The target is a HypC/HybG/HupF family hydrogenase formation chaperone from Bacteroidia.

Target sequence: MCLSLPGKILSIDDSSELRMAVVDFGGVQREICIEWLPEAGIDDYVLAHVGTALTVLDEKSALESIEALTELSKILEEEEKNNPLSI

Starting nanobody, numbered sequentially along the chain: QVKLQESGGGLVQPGGSLRLSCASSVPISEFYGFGWYRQAPGKQRELVAGIFFTGIPNYADSVKGRFTISRDDAKNTVFLQMNSLTTEDTAVYYCNAMDVEDEPPYLYWGQGTQVTVSS

Structure prediction before any mutation:
Amino acid sequence: MCLSLPGKILSIDDSSELRMAVVDFGGVQREICIEWLPEAGIDDYVLAHVGTALTVLDEKSALESIEALTELSKILEEEEKNNPLSI
Amino acid sequence: QVKLQESGGGLVQPGGSLRLSCASSVPISEFYGFGWYRQAPGKQRELVAGIFFTGIPNYADSVKGRFTISRDDAKNTVFLQMNSLTTEDTAVYYCNAMDVEDEPPYLYWGQGTQVTVSS
């Protein structure tokens, strides 16, 4: 099962047959097909699956998801630091 | 080997309706999705509607509320129901199928069917 991830459109290239976007997934950039999301533009958030954007997300929902993932990462990092038996 | 054949185009008066069909030579379940495009004389080809394997449709703003894309896996066919047609909808309409096995995705195109909206 492939996961769907939220990401921000940084740039769009429609010079070829497919509309392609560079999408930022929390600092990792990937080229994503946005051909079937005609409303998608630069600075929009999309939900990507198998190299293709399935929907445009509202900004609030996207930022909440990104913030939640970021906070979880911090919690896991703190637990690793505070585990004195990890030797 | 993949063949897509559109049908259902023709001449219709403003306010009328047409239903386009796109028949596939292979099971439509093998594709990531299907799209309908159109090209009017002197203009670039544009997306009208798409439908992903999930069944989720997307529409160009110019056709929202008037056009409906659908699929029937048993008939191996994708449809475009076009209502409340205007002269602005006159174009050749093409269906395509999206395959994502390779990167970037590949589109298989039909031959096109003419839709003419004229009083």

All structures and binding effects here are predicted from computer models, not measured.

How would p.Phe53Leu, p.Met98Ile and p.Leu107Lys change the interaction? The nanobody's Phe53, Met98 and Leu107 rest against target His49, Trp36 and Leu18, respectively. The substitutions are predicted to weaken it greatly, so the starting design remains the parent sequence. No reliable pose emerges, though placing a charged lysine beside a leucine may be one cost.

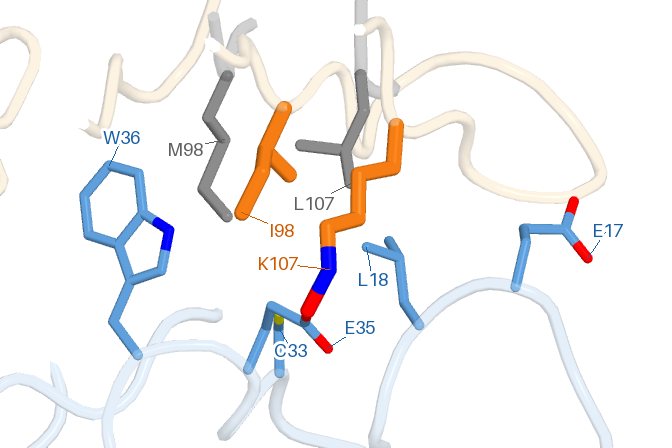
p.Leu107Lys and p.Met98Ile near target Leu18, Glu35 and Trp36, with old side chains gray, new ones orange and target residues blue. Dashes in these pictures mark polar contacts in a single prediction; the text goes by what most predictions agree on, which may be fewer bonds.

Do p.Phe52Trp, p.Tyr59Pro and p.Leu107Tyr weaken or strengthen binding? In CDR2, Phe52 lies against target Trp36 and Leu54 and Tyr59 grazes target Pro38, while CDR3's Leu107 meets target Leu18. They weaken predicted binding sharply and are dropped. The model cannot place this candidate with confidence. Larger rings may crowd the interface, and proline may distort the backbone.

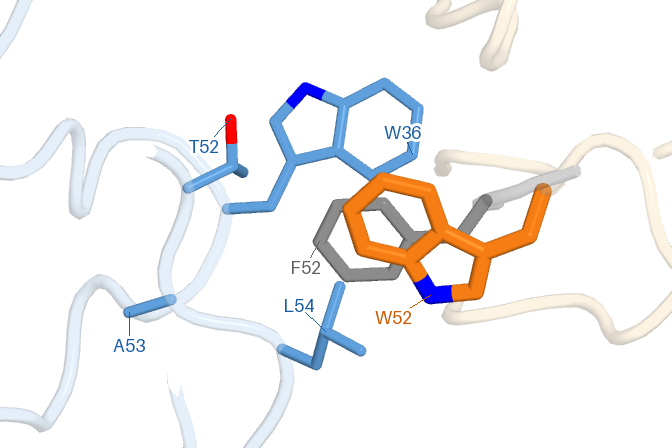
p.Phe52Trp beside target Trp36, Thr52 and Leu54.

Are p.Tyr32Leu and p.Pro105Met bad news for the binder? Its Tyr32 hydrogen-bonds to the side chain and backbone of target His49 and also touches Thr52 and Leu54; its Pro105 sits against target Leu18 and Cys33. Yes, the prediction is very bad news, and neither is kept. The pose is uncertain, but leucine cannot supply tyrosine's hydroxyl, and methionine lacks proline's rigidity.

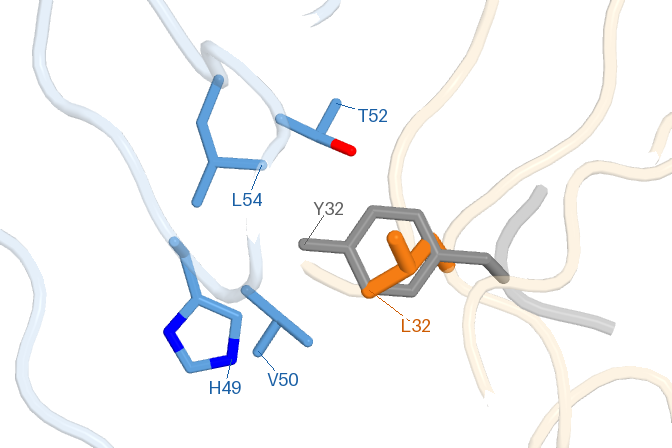
p.Tyr32Leu beside target His49, Thr52 and Leu54.

What would p.Gly33Asn and p.Gly35Asp do to the interaction? Both CDR1 glycines just brush target Trp36. The pair would weaken it severely in the model, so the parent sequence stands. No dependable pose results. The glycines may leave room for the tryptophan that polar side chains would fill.

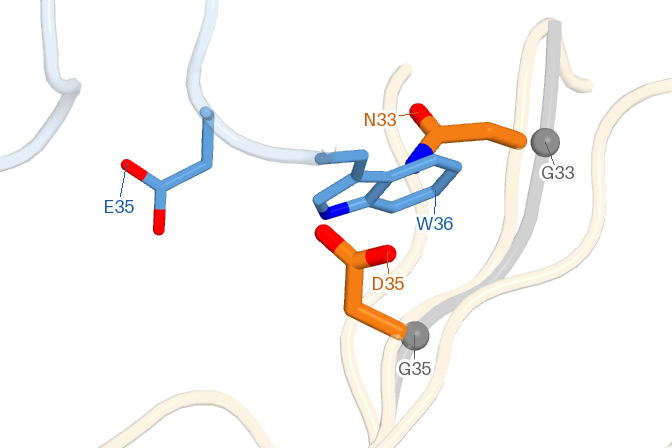
p.Gly35Asp and p.Gly33Asn, overlaid on the parent sequence's pose, near target Glu35 and Trp36.

Do p.Phe34Asn, p.Asp99Glu and p.Tyr106Thr loosen or tighten binding? Binder Phe34 grazes target Trp36, while Asp99 and Tyr106 in CDR3 have no lasting contact. They tighten predicted binding, and all three enter the parent sequence. The new residues touch no more than the old ones, but binder Phe52 now reaches target Thr52. The loops may settle differently, though no one substitution can take the credit.

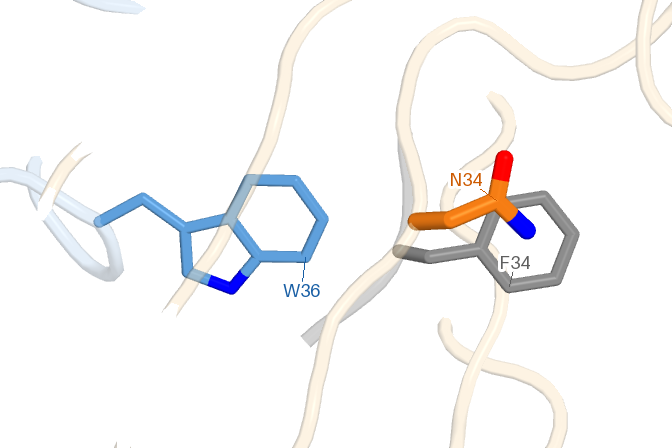
p.Phe34Asn near target Trp36.

Would p.Phe52Ser, p.Phe53Leu and p.Tyr59Asp spell trouble? Binder Phe52 covers target Trp36, Thr52 and Leu54, Phe53 leans on target His49, and Tyr59 skims target Pro38. Yes, predicted binding falls steeply, and the candidate is discarded. It has no trustworthy pose. Removing three aromatic rings from CDR2 probably leaves too little surface to cover this largely nonpolar patch.

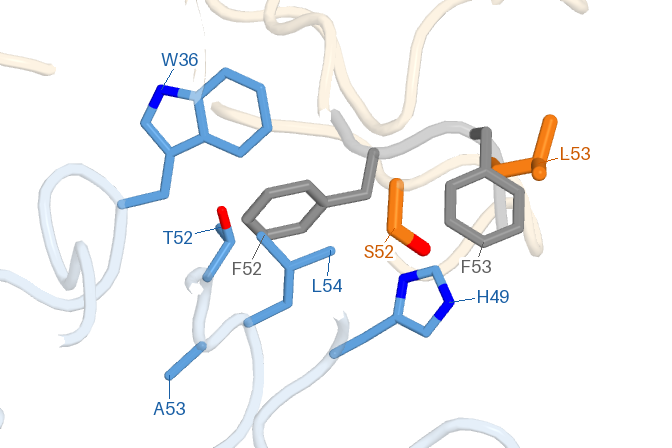
p.Phe52Ser and p.Phe53Leu beside target Trp36, His49, Thr52 and Leu54.

How would p.Tyr32Asp, p.Asn34Leu and p.Met98Leu affect the interaction? Binder Tyr32 holds target His49, Thr52 and Leu54; Asn34 lightly touches target Trp36, and Met98 presses against it. They are expected to weaken it greatly and are set aside. The pose is unresolved. Aspartate is short and charged, so it probably replaces neither tyrosine's reach nor its packing.

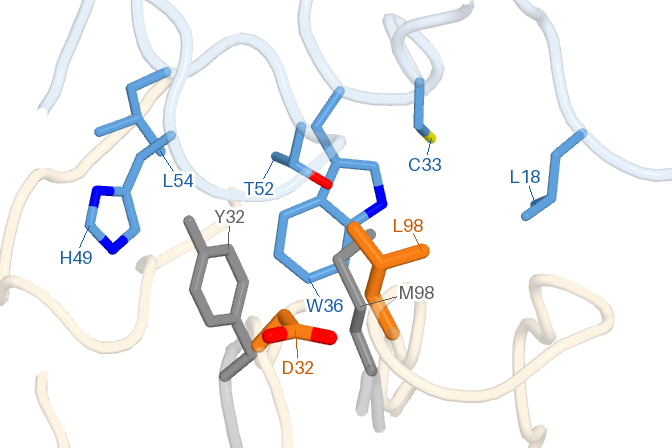
p.Tyr32Asp and p.Met98Leu near target Trp36, His49, Thr52 and Leu54.

Do p.Ile51Leu and p.Leu107Val weaken or strengthen binding? Binder Ile51 sits at the edge of target Trp36, and Leu107 lies against target Leu18. They weaken it greatly in the prediction and go no further. Both new residues keep those partners, and binder Trp109 even regains a hydrogen bond to target Glu17 seen in the starting design. The contacts do not explain this loss.

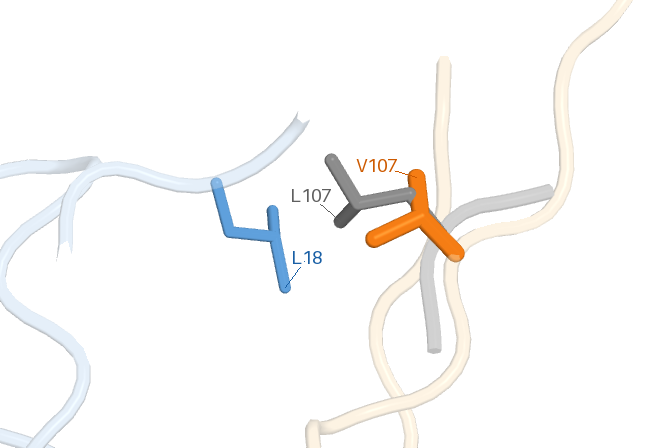
p.Leu107Val beside target Leu18.

Is it bad news to combine p.Tyr32Leu with p.Asn34Asp? Binder Tyr32 supplies hydrogen bonds to target His49, while Asn34 only brushes target Trp36. Yes, predicted binding is weaker, though the drop is smaller than the earlier ones, and the parent sequence stays. Leu32 still meets target Thr52 and Leu54 but loses His49 entirely. Asp34 still brushes Trp36, and binder Asn58 gains a hydrogen bond to that residue's backbone. Losing the hold on His49 is the likeliest cost, although the new charge may contribute.

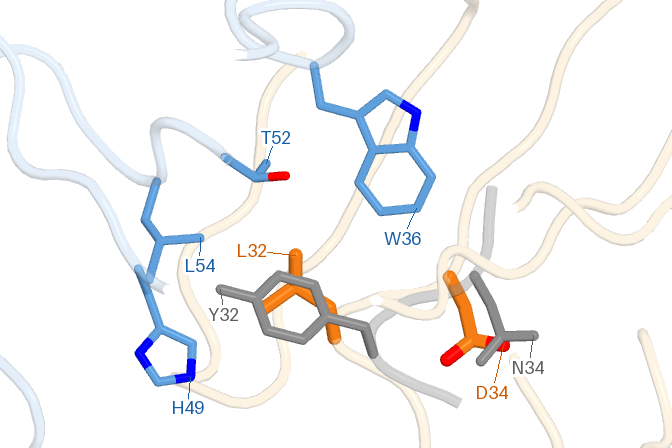
p.Tyr32Leu and p.Asn34Asp near target Trp36, His49, Thr52 and Leu54.

How would p.Asn96Glu and p.Pro105Val alter the interaction? In CDR3, Asn96 grazes target Trp36 and Pro105 rests on target Cys33. They would weaken the modelled interaction sharply, so neither is retained. No firm pose is found. A charge near the tryptophan could be costly, as could losing a proline that shapes the loop.

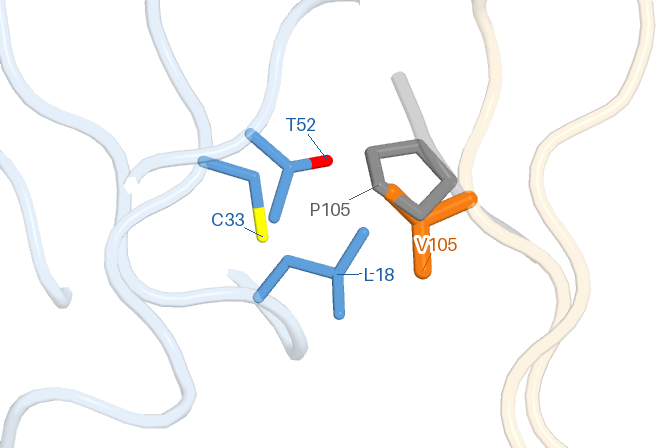
p.Pro105Val near target Leu18, Cys33 and Thr52.

Do p.Gly33Tyr, p.Asn58Val and p.Asn96Tyr hurt or help binding? All three original residues lightly touch target Trp36, and binder Asn58 also skims target Leu37 and Leu54. They hurt predicted binding badly, and the candidate is dropped. Its placement is uncertain, but two added tyrosines may overfill the space around Trp36.

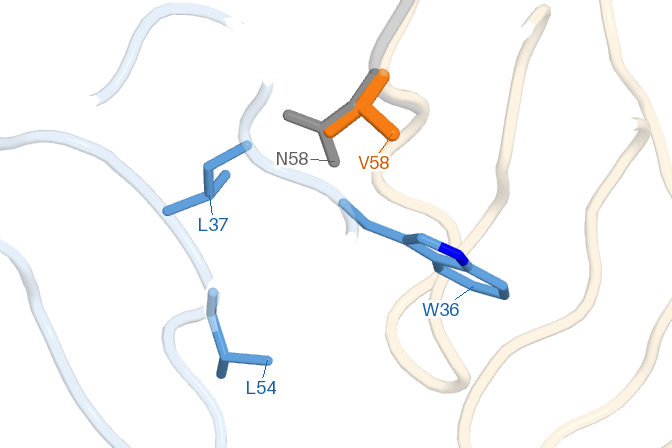
p.Asn58Val, overlaid on the parent sequence's pose, near target Trp36, Leu37 and Leu54.

Should we worry about p.Gly35Asn and p.Ile51Leu? Binder Gly35 and Ile51 each make glancing contact with target Trp36. Yes, predicted binding is far weaker, leaving the parent sequence unchanged. There is no reliable pose to inspect. Both candidates that add a side chain at position 35 fare poorly, which fits a tight space, but so do both carrying Leu51.

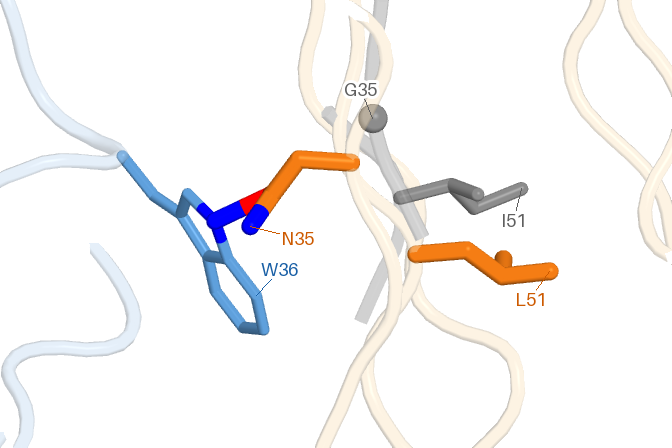
p.Gly35Asn and p.Ile51Leu near target Trp36.

What would p.Gly50Thr, p.Ile51Val and p.Val100Pro do to the interaction? Binder Gly50 and Ile51 brush target Trp36, and binder Val100 nestles against target Val50. They are predicted to weaken it greatly and are not kept. Thr50 and Leu107 of the binder now press on Trp36 and Val51 still brushes it, but Pro100 loses its hold on Val50. Extra contact with the tryptophan apparently cannot offset that loss, or is itself crowding.

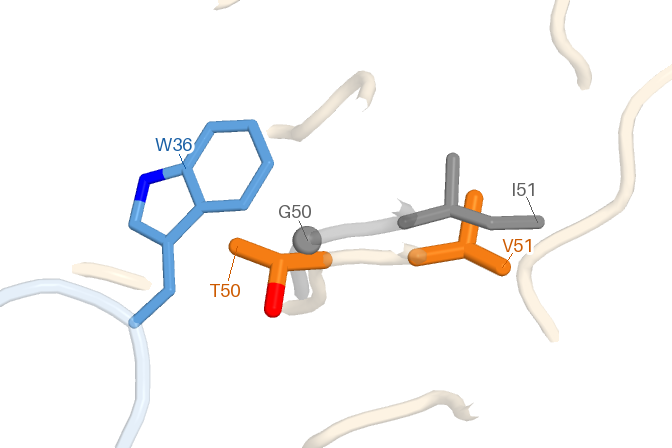
p.Gly50Thr and p.Ile51Val beside target Trp36.

Do p.Thr54Asn and p.Val100Leu weaken or strengthen binding? Binder Thr54 has no persistent partner, while Val100 touches target Val50. They strengthen predicted binding, and both join the parent sequence. Asn54 grazes target Leu54, Leu100 keeps the Val50 contact, and binder Glu103 now lies against Val50 too. The longer leucine may help CDR3 cover this nonpolar spot, though Asn54 could share the credit.

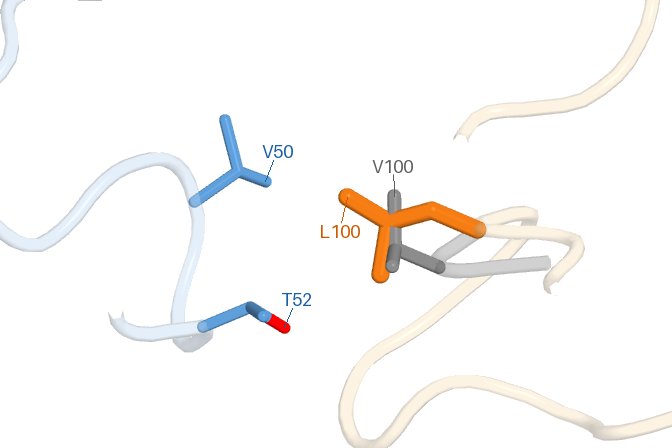
p.Val100Leu beside target Val50 and Thr52.

Are p.Glu103Tyr, p.Pro105Asp and p.Leu107Arg bad news for CDR3? Its Glu103 lies along target Val50 and Gly51, Pro105 meets target Leu18 and Cys33, and Leu107 also meets Leu18. Yes, very bad in the model, so the parent sequence holds. The pose is uncertain, but two charged residues facing the nonpolar Leu18 patch are a plausible cause.

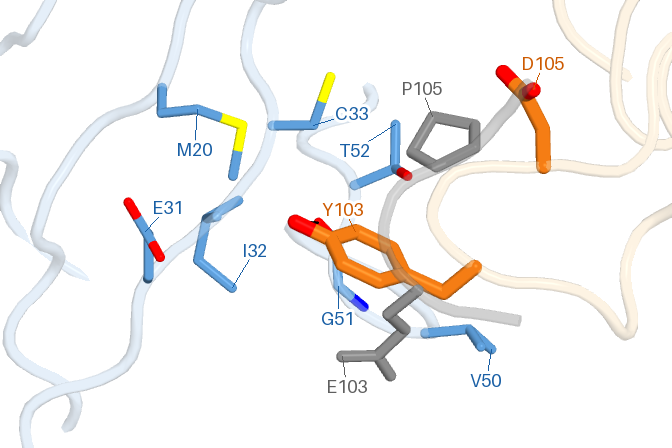
p.Glu103Tyr and p.Pro105Asp near target Cys33, Val50 and Gly51.

How would p.Asn96Ile and p.Glu103Thr change the interaction? Binder Asn96 skims target Trp36, and Glu103 rests against target Val50 and Gly51. They would weaken the predicted interaction greatly and are discarded. Ile96 still skims Trp36, but Thr103 trades its former partners for target Met20. At target Glu39, binder Lys64 gains a salt bridge while Asp61 loses a backbone hydrogen bond. These distant changes suggest a shifted fit, perhaps with less cover for Val50.

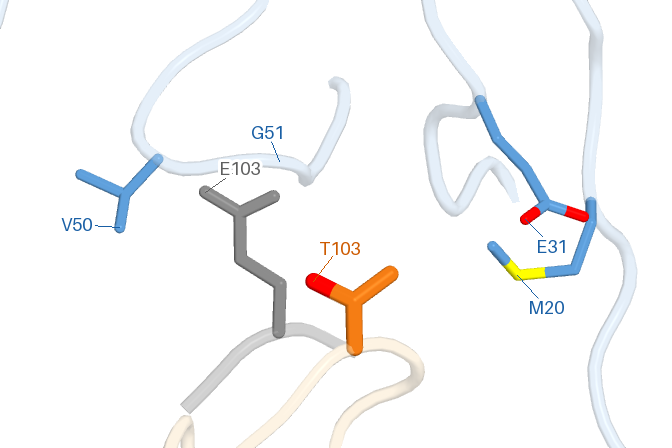
p.Glu103Thr near target Met20, Val50 and Gly51.

Do p.Ile51Thr and p.Leu107Trp loosen or tighten binding? Binder Ile51 has a faint contact with target Trp36, and Leu107 sits against target Leu18. They loosen predicted binding severely, and neither carries forward. The model finds no convincing pose. Tryptophan may be too bulky here, and threonine may disturb the packing beneath CDR2.

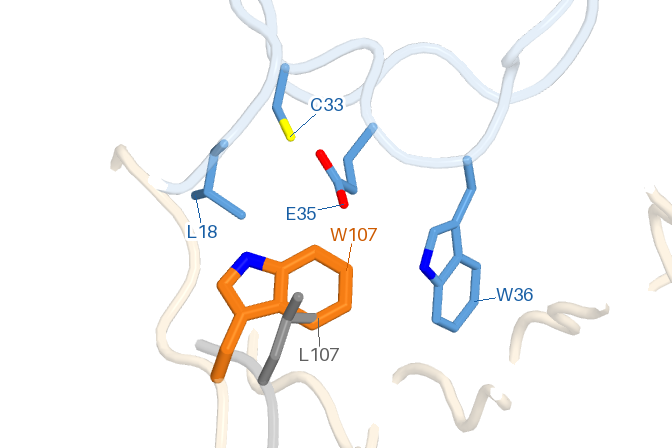
p.Leu107Trp near target Leu18, Cys33, Glu35 and Trp36.

Would p.Phe31Leu and p.Pro57Ile be bad news? Neither binder residue, Phe31 in CDR1 or Pro57 in CDR2, touches the target consistently. No, the prediction is good news: binding improves, and both enter the parent sequence. The new side chains also stay out of steady contact, while binder Leu107 gains a contact with target Glu35. Any benefit is probably indirect, and the contacts say little about its source.

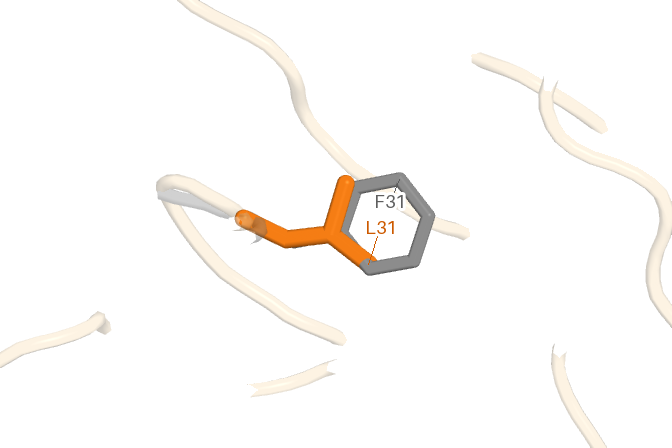
p.Phe31Leu, with no target residue close enough to be drawn.

That candidate is the best overall, with a confidently modelled interface and far better predicted binding than the starting design. It carries p.Phe31Leu, p.Phe34Asn, p.Thr54Asn, p.Pro57Ile, p.Asp99Glu, p.Val100Leu and p.Tyr106Thr.

Final sequence: QVKLQESGGGLVQPGGSLRLSCASSVPISELYGNGWYRQAPGKQRELVAGIFFNGIINYADSVKGRFTISRDDAKNTVFLQMNSLTTEDTAVYYCNAMELEDEPPTLYWGQGTQVTVSS

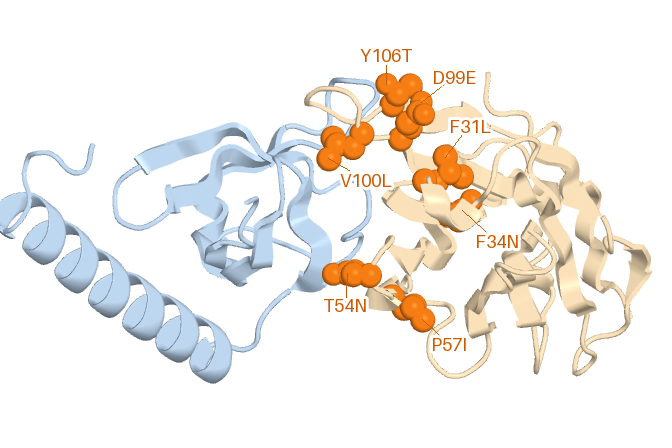
The final complex, with the target pale blue, the binder pale orange and side chains that differ from the start shown as orange spheres.

The predictions favor a binder that surrounds target Trp36 with nonpolar side chains while leaving it room. Binder Leu47, Phe52 and Met98 do this, with glycines nearby at 33, 35 and 50. Hydrogen bonds secure the edges: binder Tyr32 to target His49, Tyr37 to target Glu35 and Trp36, Asn58 to the backbone of target Leu54, and Asp61 to target Glu39 through a backbone contact, despite their like charges. Position 32 appears to need tyrosine's ring and hydroxyl, with aromatic Phe53 also against His49 and Phe52 and Ile56 covering target Leu54. In CDR3, the models favor leucine at 100 and the long Glu103 side chain against target Val50, with Pro104, Pro105 and Leu107 over target Leu18.

Every candidate carried several substitutions, so rules for single positions remain tentative. Still, the predictions argue against crowding target Trp36, putting charge or bulky rings against target Leu18, removing the aromatics at binder positions 32, 52 and 53, or replacing binder Ile51, Asn96, Pro105 or Leu107. Apart from p.Val100Leu, the substitutions in the improved candidates all fall at positions with little or no target contact, so the models favor preserving the central contacts and tuning the loops around them.